The target is a class II aldolase/adducin family protein from Pseudomonadota.

Target sequence: MPTAVDDICYELALANRIIAHEGVLDGFGHVSARHPLKPDHYLLSRSRSPELVEPGDILELDIDSNVVTPGNILPYGECVIHGEIFRARPDVLAVVHHHSPAVLPFCLTDLKLVPINGLGSVIGAEVPSWDSADEFGDTPMVLTTNEQGASLARALGPHAMVLMRRHGATVVGASLKEVVFRSIMSHRNAELLLRAHMVGKVTPLSAGEAKLAHDYSLQARPLGRAWEYWATRLTKAGELPPRSKTLVGGKGSRTSASKPKAKKKAKRRR

Starting minibinder sequence: GLLDDFEDSPEFRSATGDQRLAVFYAWLAEAARRGDDSPLEEYRSRSDDEKEELIRELARLVEELERRRR

Structure prediction before any mutation:
Amino acid sequence: MPTAVDDICYELALANRIIAHEGVLDGFGHVSARHPLKPDHYLLSRSRSPELVEPGDILELDIDSNVVTPGNILPYGECVIHGEIFRARPDVLAVVHHHSPAVLPFCLTDLKLVPINGLGSVIGAEVPSWDSADEFGDTPMVLTTNEQGASLARALGPHAMVLMRRHGATVVGASLKEVVFRSIMSHRNAELLLRAHMVGKVTPLSAGEAKLAHDYSLQARPLGRAWEYWATRLTKAGELPPRSKTLVGGKGSRTSASKPKAKKKAKRRR
Amino acid sequence: GLLDDFEDSPEFRSATGDQRLAVFYAWLAEAARRGDDSPLEEYRSRSDDEKEELIRELARLVEELERRRR
Repeated sequence: MPTAVDDICYELALANRIIAHEGVLDGFGHVSARHPLKPDHYLLSRSRSPELVEPGDILELDIDSNVVTPGNILPYGECVIHGEIFRARPDVLAVVHHHSPAVLPFCLTDLKLVPINGLGSVIGAEVPSWDSADEFGDTPMVLTTNEQGASLARALGPHAMVLMRRHGATVVGASLKEVVFRSIMSHRNAELLLRAHMVGKVTPLSAGEAKLAHDYSLQARPLGRAWEYWATRLTKAGELPPRSKTLVGGKGSRTSASKPKAKKKAKRRR
Repeated sequence: GLLDDFEDSPEFRSATGDQRLAVFYAWLAEAARRGDDSPLEEYRSRSDDEKEELIRELARLVEELERRRR
């Protein structure tokens, strides 16, 4: 019987491939999930391009971003983005970091990323920006320390995504299906917004429209339909992840080697 | 027990099936933030099998809540 951990490892591999197939992720983005049983741990692929991720690539990390999976396996250099967001936001169960070419112009200019249609409302009415230079000065535009991740998490605050100046974006969700939906629809909203600015004056959704459409679009039925659609596109392309053995699953693998002899324990307890 | 206390919470009243684990984890964290970490510690003390069973029971409670709303 597959465990909750086995199921989410497959779903993580699928999420990586879906977001890559839809043009949001490239070779450098990543997707994580909070551990389904341990609220202070999270799951993230070893350092590998998203479209190549398999269930066997998934590592377990603690919330300080230490790899707890044995074997000296390297995580992404930016794993602290995920760990620090999970620390700051107990309601977040999944995180995507990406360099979407549609979203990047809003990270490079003063143009605001605002929702302009119903599906785009999933970004929320307000998308904050974070500039690493404000706290850290010149950097190679990567986050490698917990302090940098914590700074990003503060800028994210209670919002659904944060723009990272001259870098990319980070999106959060209450599930993998939600964060995937939000990542793809925010990418599509950004494409439309750029085109809309080229042809006329943009009228974004009102705050009320954004709220109502956001809540409607993130219900179980629209999320499930979208997930099925994207998984079907991968199936037709021959790009579903293989079923593979997980590193973090398997209930019996940790119990036998470290156990003291049961009979001797019973004698000592007398 | 633990789910009885969660069932009495405002967080439970807002839960949907898709959000059930997120809402439960947020509830554990909020109790700890207020200085009552006994719900989080009880949850942590459970084996993986016990946690999976609790999460299955949570799913049933949230589904029942959603039925009463509709």

All structures and binding changes described here came from computational prediction, and none was measured in the lab.

## Trial 1: positions 21 and 22

The binder's Leu21 was changed to Val and Ala22 to Phe. By the model's reckoning, this variant was a far weaker binder than the template (the best design so far, here the starting sequence). Both positions lay in helix 3, with Leu21 against the target's Pro36 and Leu93, and Ala22 against its Asp91, Leu93 and Ala174. The variant could not be placed reliably on the target. Valine may have been too short or phenylalanine too bulky, and neither was kept.

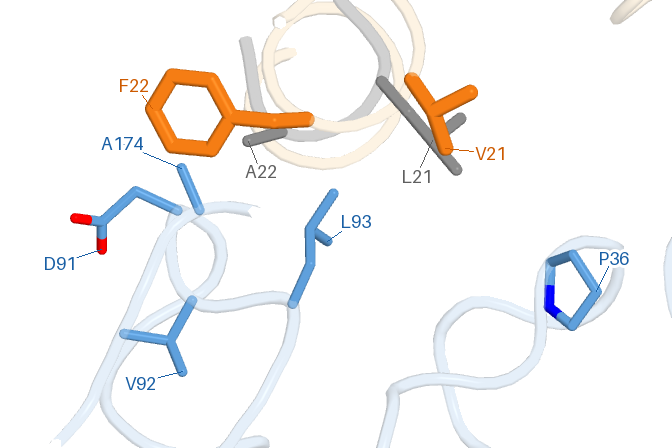
Leu21 to Val and Ala22 to Phe near the target's Pro36, Asp91, Leu93 and Ala174, with old side chains in gray, new ones in orange and target residues in blue. In every panel, a dashed line is a polar contact in that particular model; the text counts only contacts that most of the models share.

## Trial 2: positions 22 and 40

With Ala22 to Gln and Leu40 to Met applied, binding was predicted to go down. Gln22 kept the target's Asp91 and Leu93 but lost Ala174. In helix 4, Met40 rested on the target's Pro39, which leucine had only grazed. Nearby, the binder's Tyr25 lost a hydrogen bond to the backbone of the target's His35, and Ala26 came off Asp91. The longer glutamine may have disturbed the seating of helix 3. The template stayed unchanged.

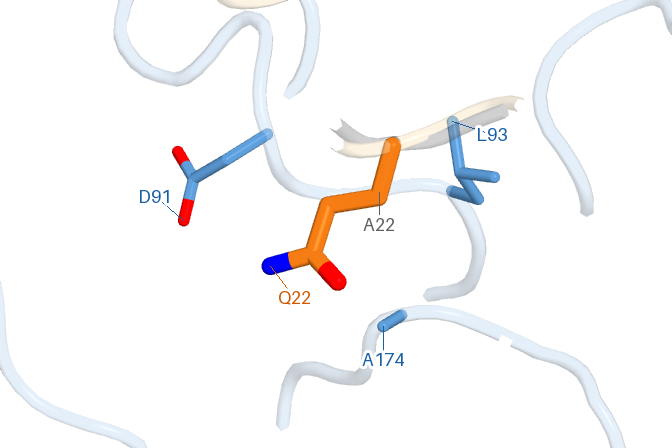
Ala22 to Gln beside the target's Asp91, Leu93 and Ala174.

## Trial 3: positions 22 and 26

The predicted verdict on Ala22 to Met with Ala26 to Ile was much worse binding. These alanines sat one turn apart, Ala26 lying against the target's Pro90 and Asp91. With both enlarged, no dependable complex emerged. Their small size had probably let the helix approach closely, although the effects of the two substitutions could not be separated. Both were dropped.

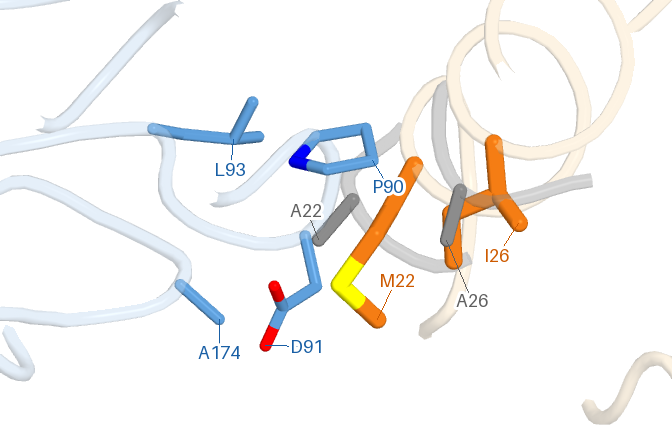
Ala22 to Met and Ala26 to Ile with the target's Pro90, Asp91, Leu93 and Ala174.

## Trial 4: positions 18 and 44

Calculations indicated that Asp18 to Glu together with Arg44 to Met favored complex formation. In the loop before helix 3, Asp18 had touched the target's Ala220, and the longer Glu18 reached Leu223 as well. In helix 4, position 44 exchanged a salt bridge with the target's Asp40 for packing against Pro39. Nonpolar contact may have been worth more than an ion pair that competed with water, but either substitution could have supplied the gain. Both entered the template.

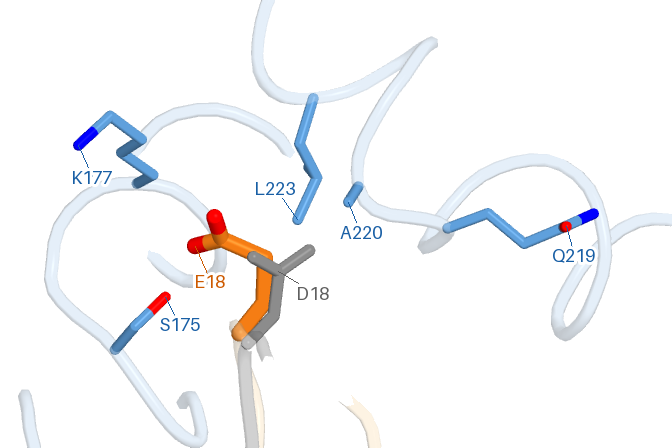
Asp18 to Glu among the target's Ser175, Lys177, Ala220 and Leu223.

## Trial 5: position 18

On changing Glu18 to Lys, predicted binding suffered badly. Glutamate had lain against the target's Ala220 and Leu223, whereas lysine made no lasting contact. Both side chains are long and flexible, so charge was the likelier cause: the target's Lys177 was close by and would be expected to repel another positive group. Glu18 was retained.

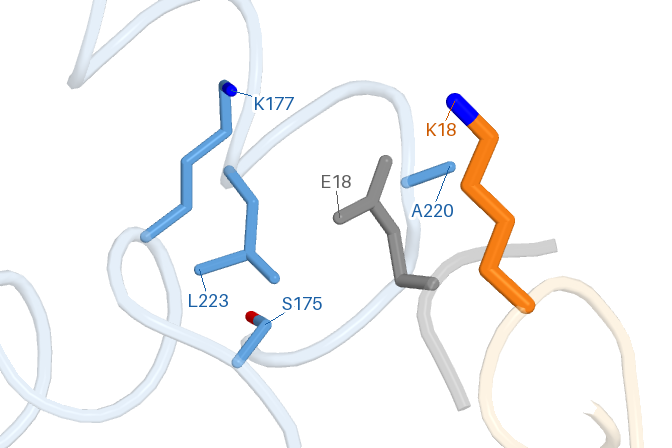
Glu18 to Lys near the target's Ser175, Lys177, Ala220 and Leu223.

## Trial 6: position 25

The model rated the Tyr25 to Phe variant a stronger binder than the template. From helix 3, tyrosine had packed against the target's Arg34, Pro39 and Leu93 and hydrogen bonded to the backbone of Pro36. Phenylalanine kept Arg34 and Pro39 but gave up the rest, and the binder's Glu18 lost touch with Ala220. These losses did not explain the gain. Possibly the hydrogen bond had not repaid the cost of taking the hydroxyl out of water. Phe25 was carried forward.

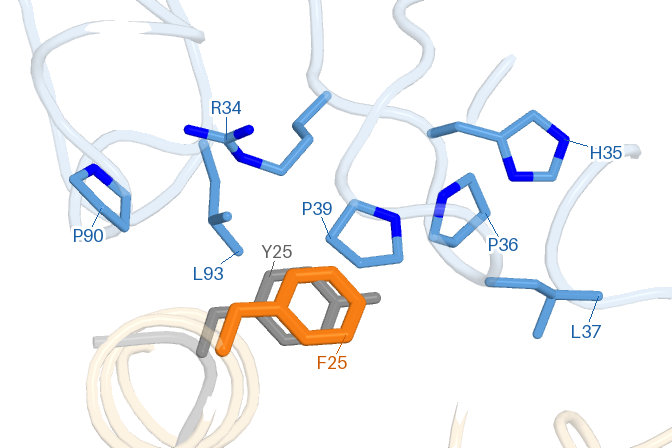
Tyr25 to Phe with the target's Arg34, Pro36, Pro39 and Leu93.

## Trial 7: position 22

When Ala22 to His was applied, the expected binding fell. Of alanine's partners on the target, Asp91, Leu93 and Ala174, histidine kept only Leu93. The binder also shifted, so that Leu21 left the target's Pro36 and Leu93 while Phe25 picked up Pro36 and Leu37. As a lone substitution, this gave the clearest sign that the site had too little room for a ring. Ala22 stayed.

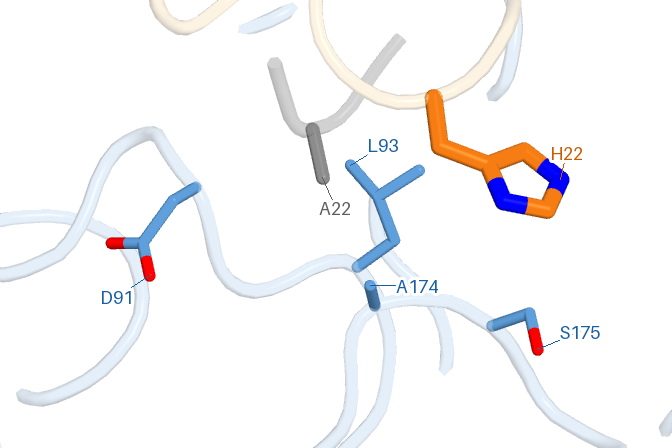
Ala22 to His beside the target's Asp91, Leu93 and Ala174.

## Trial 8: positions 29, 44 and 52

Summed up briefly, the prediction for Ala29 to Phe, Met44 to Val and Glu52 to Asn was far worse. The binder moved, and Phe29 in helix 3 added the target's Pro39 to alanine's contact with Pro90. The shorter Val44 no longer reached Pro39. In helix 5, Glu52 had touched the target's Thr3, Ala4 and Leu37 and hydrogen bonded to the Ala4 backbone, but Asn52 kept only Leu37. Lost reach and added bulk were both plausible causes, and all three substitutions were discarded.

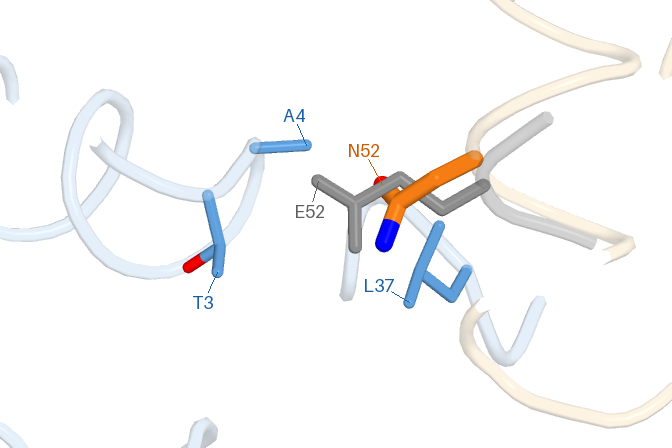
Glu52 to Asn near the target's Thr3, Ala4 and Leu37.

## Trial 9: positions 18, 25 and 51

Glu18 to Ile, Phe25 to Ile and Lys51 to Arg were calculated to strongly disfavor complex formation. Glu18 had only brushed the target around Ser175 and Lys177 in this template, Phe25 had covered Arg34 and Pro39, and Lys51 in helix 5 had leaned on Leu37. The variant had no trustworthy bound position. Losing the acid or the flat ring seemed more disruptive than exchanging one basic residue for another, but that remained an inference. The template was kept.

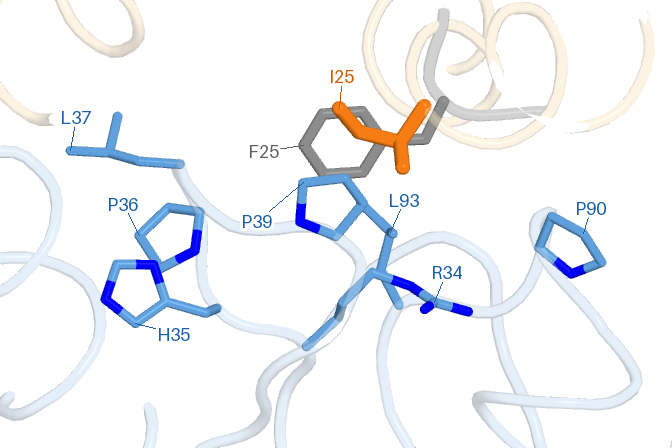
Phe25 to Ile, laid onto the template's pose, with the target's Arg34, Pro36, Pro39 and Leu93.

## Trial 10: positions 22, 26 and 49

As for Ala22 to Gly, Ala26 to Ser and Asp49 to Pro, modelled binding suffered heavily. No convincing complex formed. Glycine removed the methyl group that had met the target's Asp91, Leu93 and Ala174, and serine put a polar group by Pro90. Asp49 in helix 5 had no regular partner in this template, but proline, like glycine, can destabilize a helix. The damage could thus have involved folding as well as fit, and nothing was carried forward.

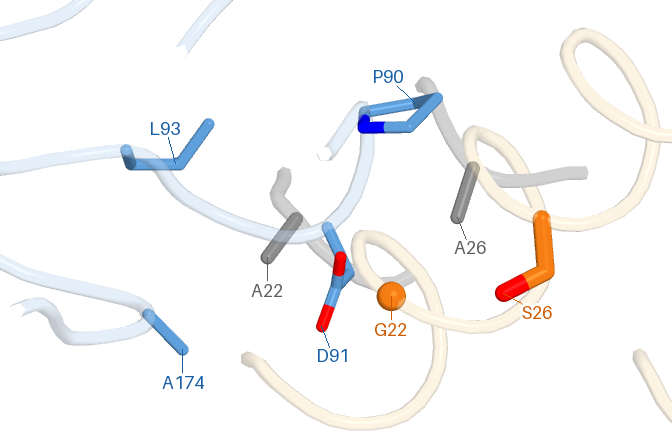
Ala22 to Gly and Ala26 to Ser, laid onto the template's pose, by the target's Pro90, Asp91, Leu93 and Ala174.

## Trial 11: positions 25, 26 and 52

The model judged the variant with Phe25 to Met, Ala26 to Met and Glu52 to Lys a much weaker binder than the template. It too lacked a reliable placement. The substitutions removed the ring from the target's Arg34 and Pro39, added bulk against Pro90 and Asp91, and reversed the charge that had met the Ala4 backbone. Any of these could have been responsible, and none was adopted.

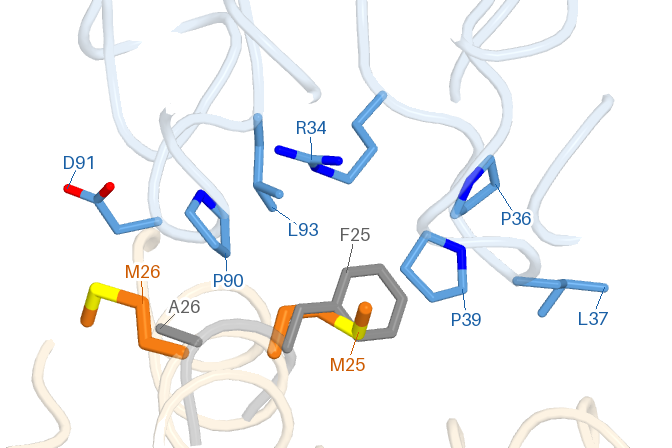
Phe25 to Met and Ala26 to Met, laid onto the template's pose, near the target's Arg34, Pro39, Pro90 and Asp91.

## Trial 12: positions 19, 40 and 63

With Gln19 to Asn, Leu40 to Arg and Glu63 to Asp applied, binding was predicted to go up. The loop residue Gln19 had skimmed the target's Ala174 and Glu178, and Asn19 skimmed only Ala174. The binder's Arg40 lightly touched the target's Asp40, where leucine had held no contact, perhaps adding some charge attraction. Position 63 in helix 5 had no steady partner before or after. Such faint contacts explained little, although in this design the binder's Glu18 also settled into a hydrogen bond with the target's Ser175. All three substitutions joined the template.

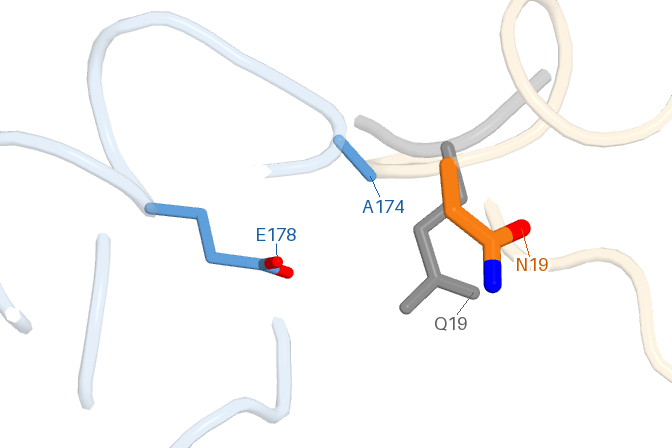
Gln19 to Asn beside the target's Ala174 and Glu178.

## Trial 13: positions 18 and 48

In short, Glu18 to Tyr with Asp48 to Trp was predicted to be far worse. Besides its hydrogen bond to the target's Ser175, Glu18 had packed against Lys177 and Leu223, while Asp48 in helix 5 had rested on Leu37. With large aromatics replacing both acids, the model found no credible bound arrangement. Crowding or lost charge could each have accounted for this. Both acids were retained.

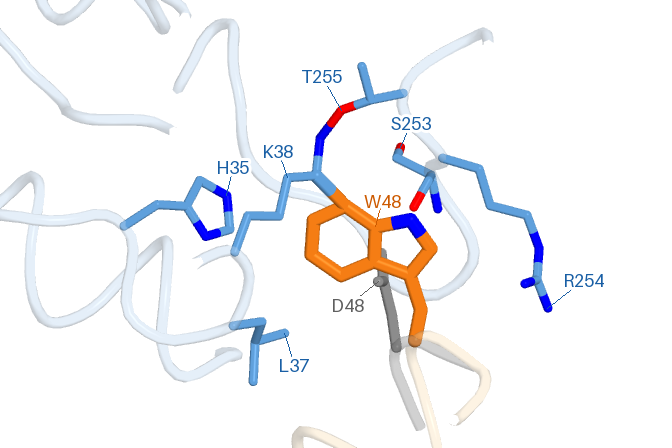
Asp48 to Trp near the target's His35, Leu37 and Lys38.

## Trial 14: position 29

Calculations indicated that Ala29 to Arg greatly disfavored complex formation. Arginine preserved alanine's contact with the target's Pro90 and added hydrogen bonds to the backbone of Arg87 and Ala88, so the contacts alone did not account for the drop. Confining a long, charged side chain near the target's own arginines may have cost more than those bonds returned. Ala29 remained.

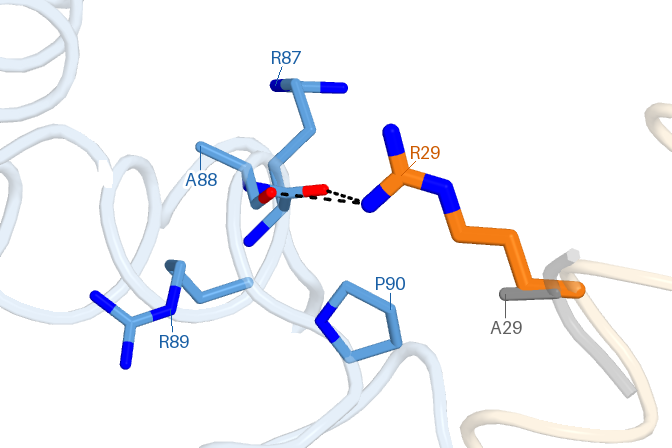
Ala29 to Arg with the target's Arg87, Ala88, Arg89 and Pro90.

## Trial 15: position 32

In the case of Ala32 to Arg, predicted binding was essentially unaffected. Neither residue at this helix 3 position held a contact with the target, which probably explained the tolerance. Elsewhere, the binder's Glu52 gained the target's Thr3, and Ala26 lost Pro90. The template was left as it was.

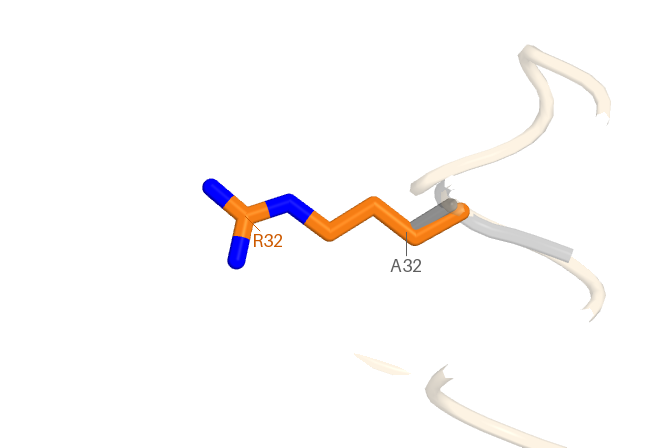
Ala32 to Arg, with no target residue close enough to be drawn.

## Trial 16: positions 18 and 21

By the model's estimate, the variant with Glu18 to Asp and Leu21 to Met bound more weakly than the template. Asp18 kept the charge but lost the hydrogen bond to the target's Ser175 and only grazed Lys177 and Leu223. Met21 likewise made just glancing contact with Pro36 and Leu93, where leucine had packed. Glutamate's length and leucine's branched shape both appeared useful, though their shares were unresolved. Neither substitution was kept.

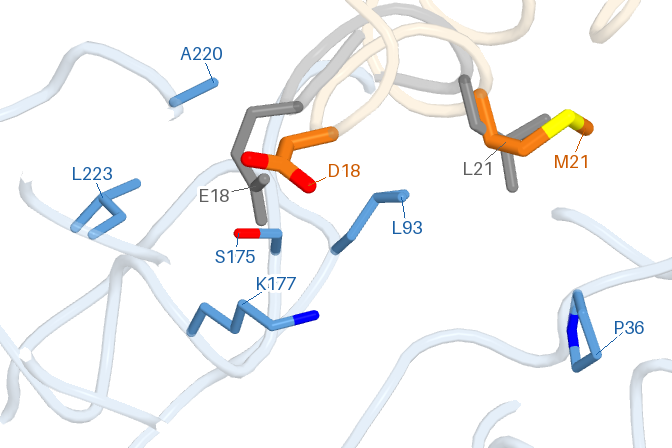
Glu18 to Asp and Leu21 to Met with the target's Pro36, Leu93, Ser175, Lys177 and Leu223.

## What the predictions favored

The best design came from trial 12 and was predicted to bind far better than the start, with a confidently modelled interface. It carried Asp18 to Glu, Gln19 to Asn, Tyr25 to Phe, Leu40 to Arg, Arg44 to Met and Glu63 to Asp.

Final sequence: GLLDDFEDSPEFRSATGENRLAVFFAWLAEAARRGDDSPREEYMSRSDDEKEELIRELARLVDELERRRR

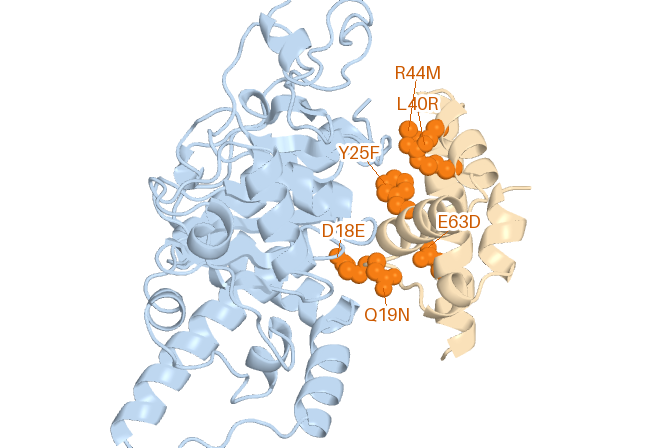
The final complex, with the target in pale blue, the binder in pale orange and side chains that differ from the start as orange spheres.

The predictions favored a close-fitting, nonpolar face on helix 3. It had Leu21 on the target's Pro36 and Leu93, a phenylalanine ring at 25 on Arg34 and Pro39, and alanines at 22, 26 and 29 along Pro90, Asp91, Leu93 and Ala174. Just before that helix, they favored a long acidic residue at 18, reaching Ser175, Lys177 and Leu223.

The target's Leu37 to Pro39 loop carried most of the remaining interface. The binder's Tyr43, never varied, packed there and hydrogen bonded to the Leu37 backbone. Met44 covered Pro39, while Asp48, Lys51 and Ile55 surrounded Leu37, and Glu52 reached the Ala4 backbone. Support for these residues rested on modelled contacts and combined substitutions.

The clearest things to avoid were a positive charge at 18, histidine at 22 and arginine at 29. More broadly, every variant that replaced the alanine at 22, 26 or 29 was predicted to bind worse, even when it gained hydrogen bonds.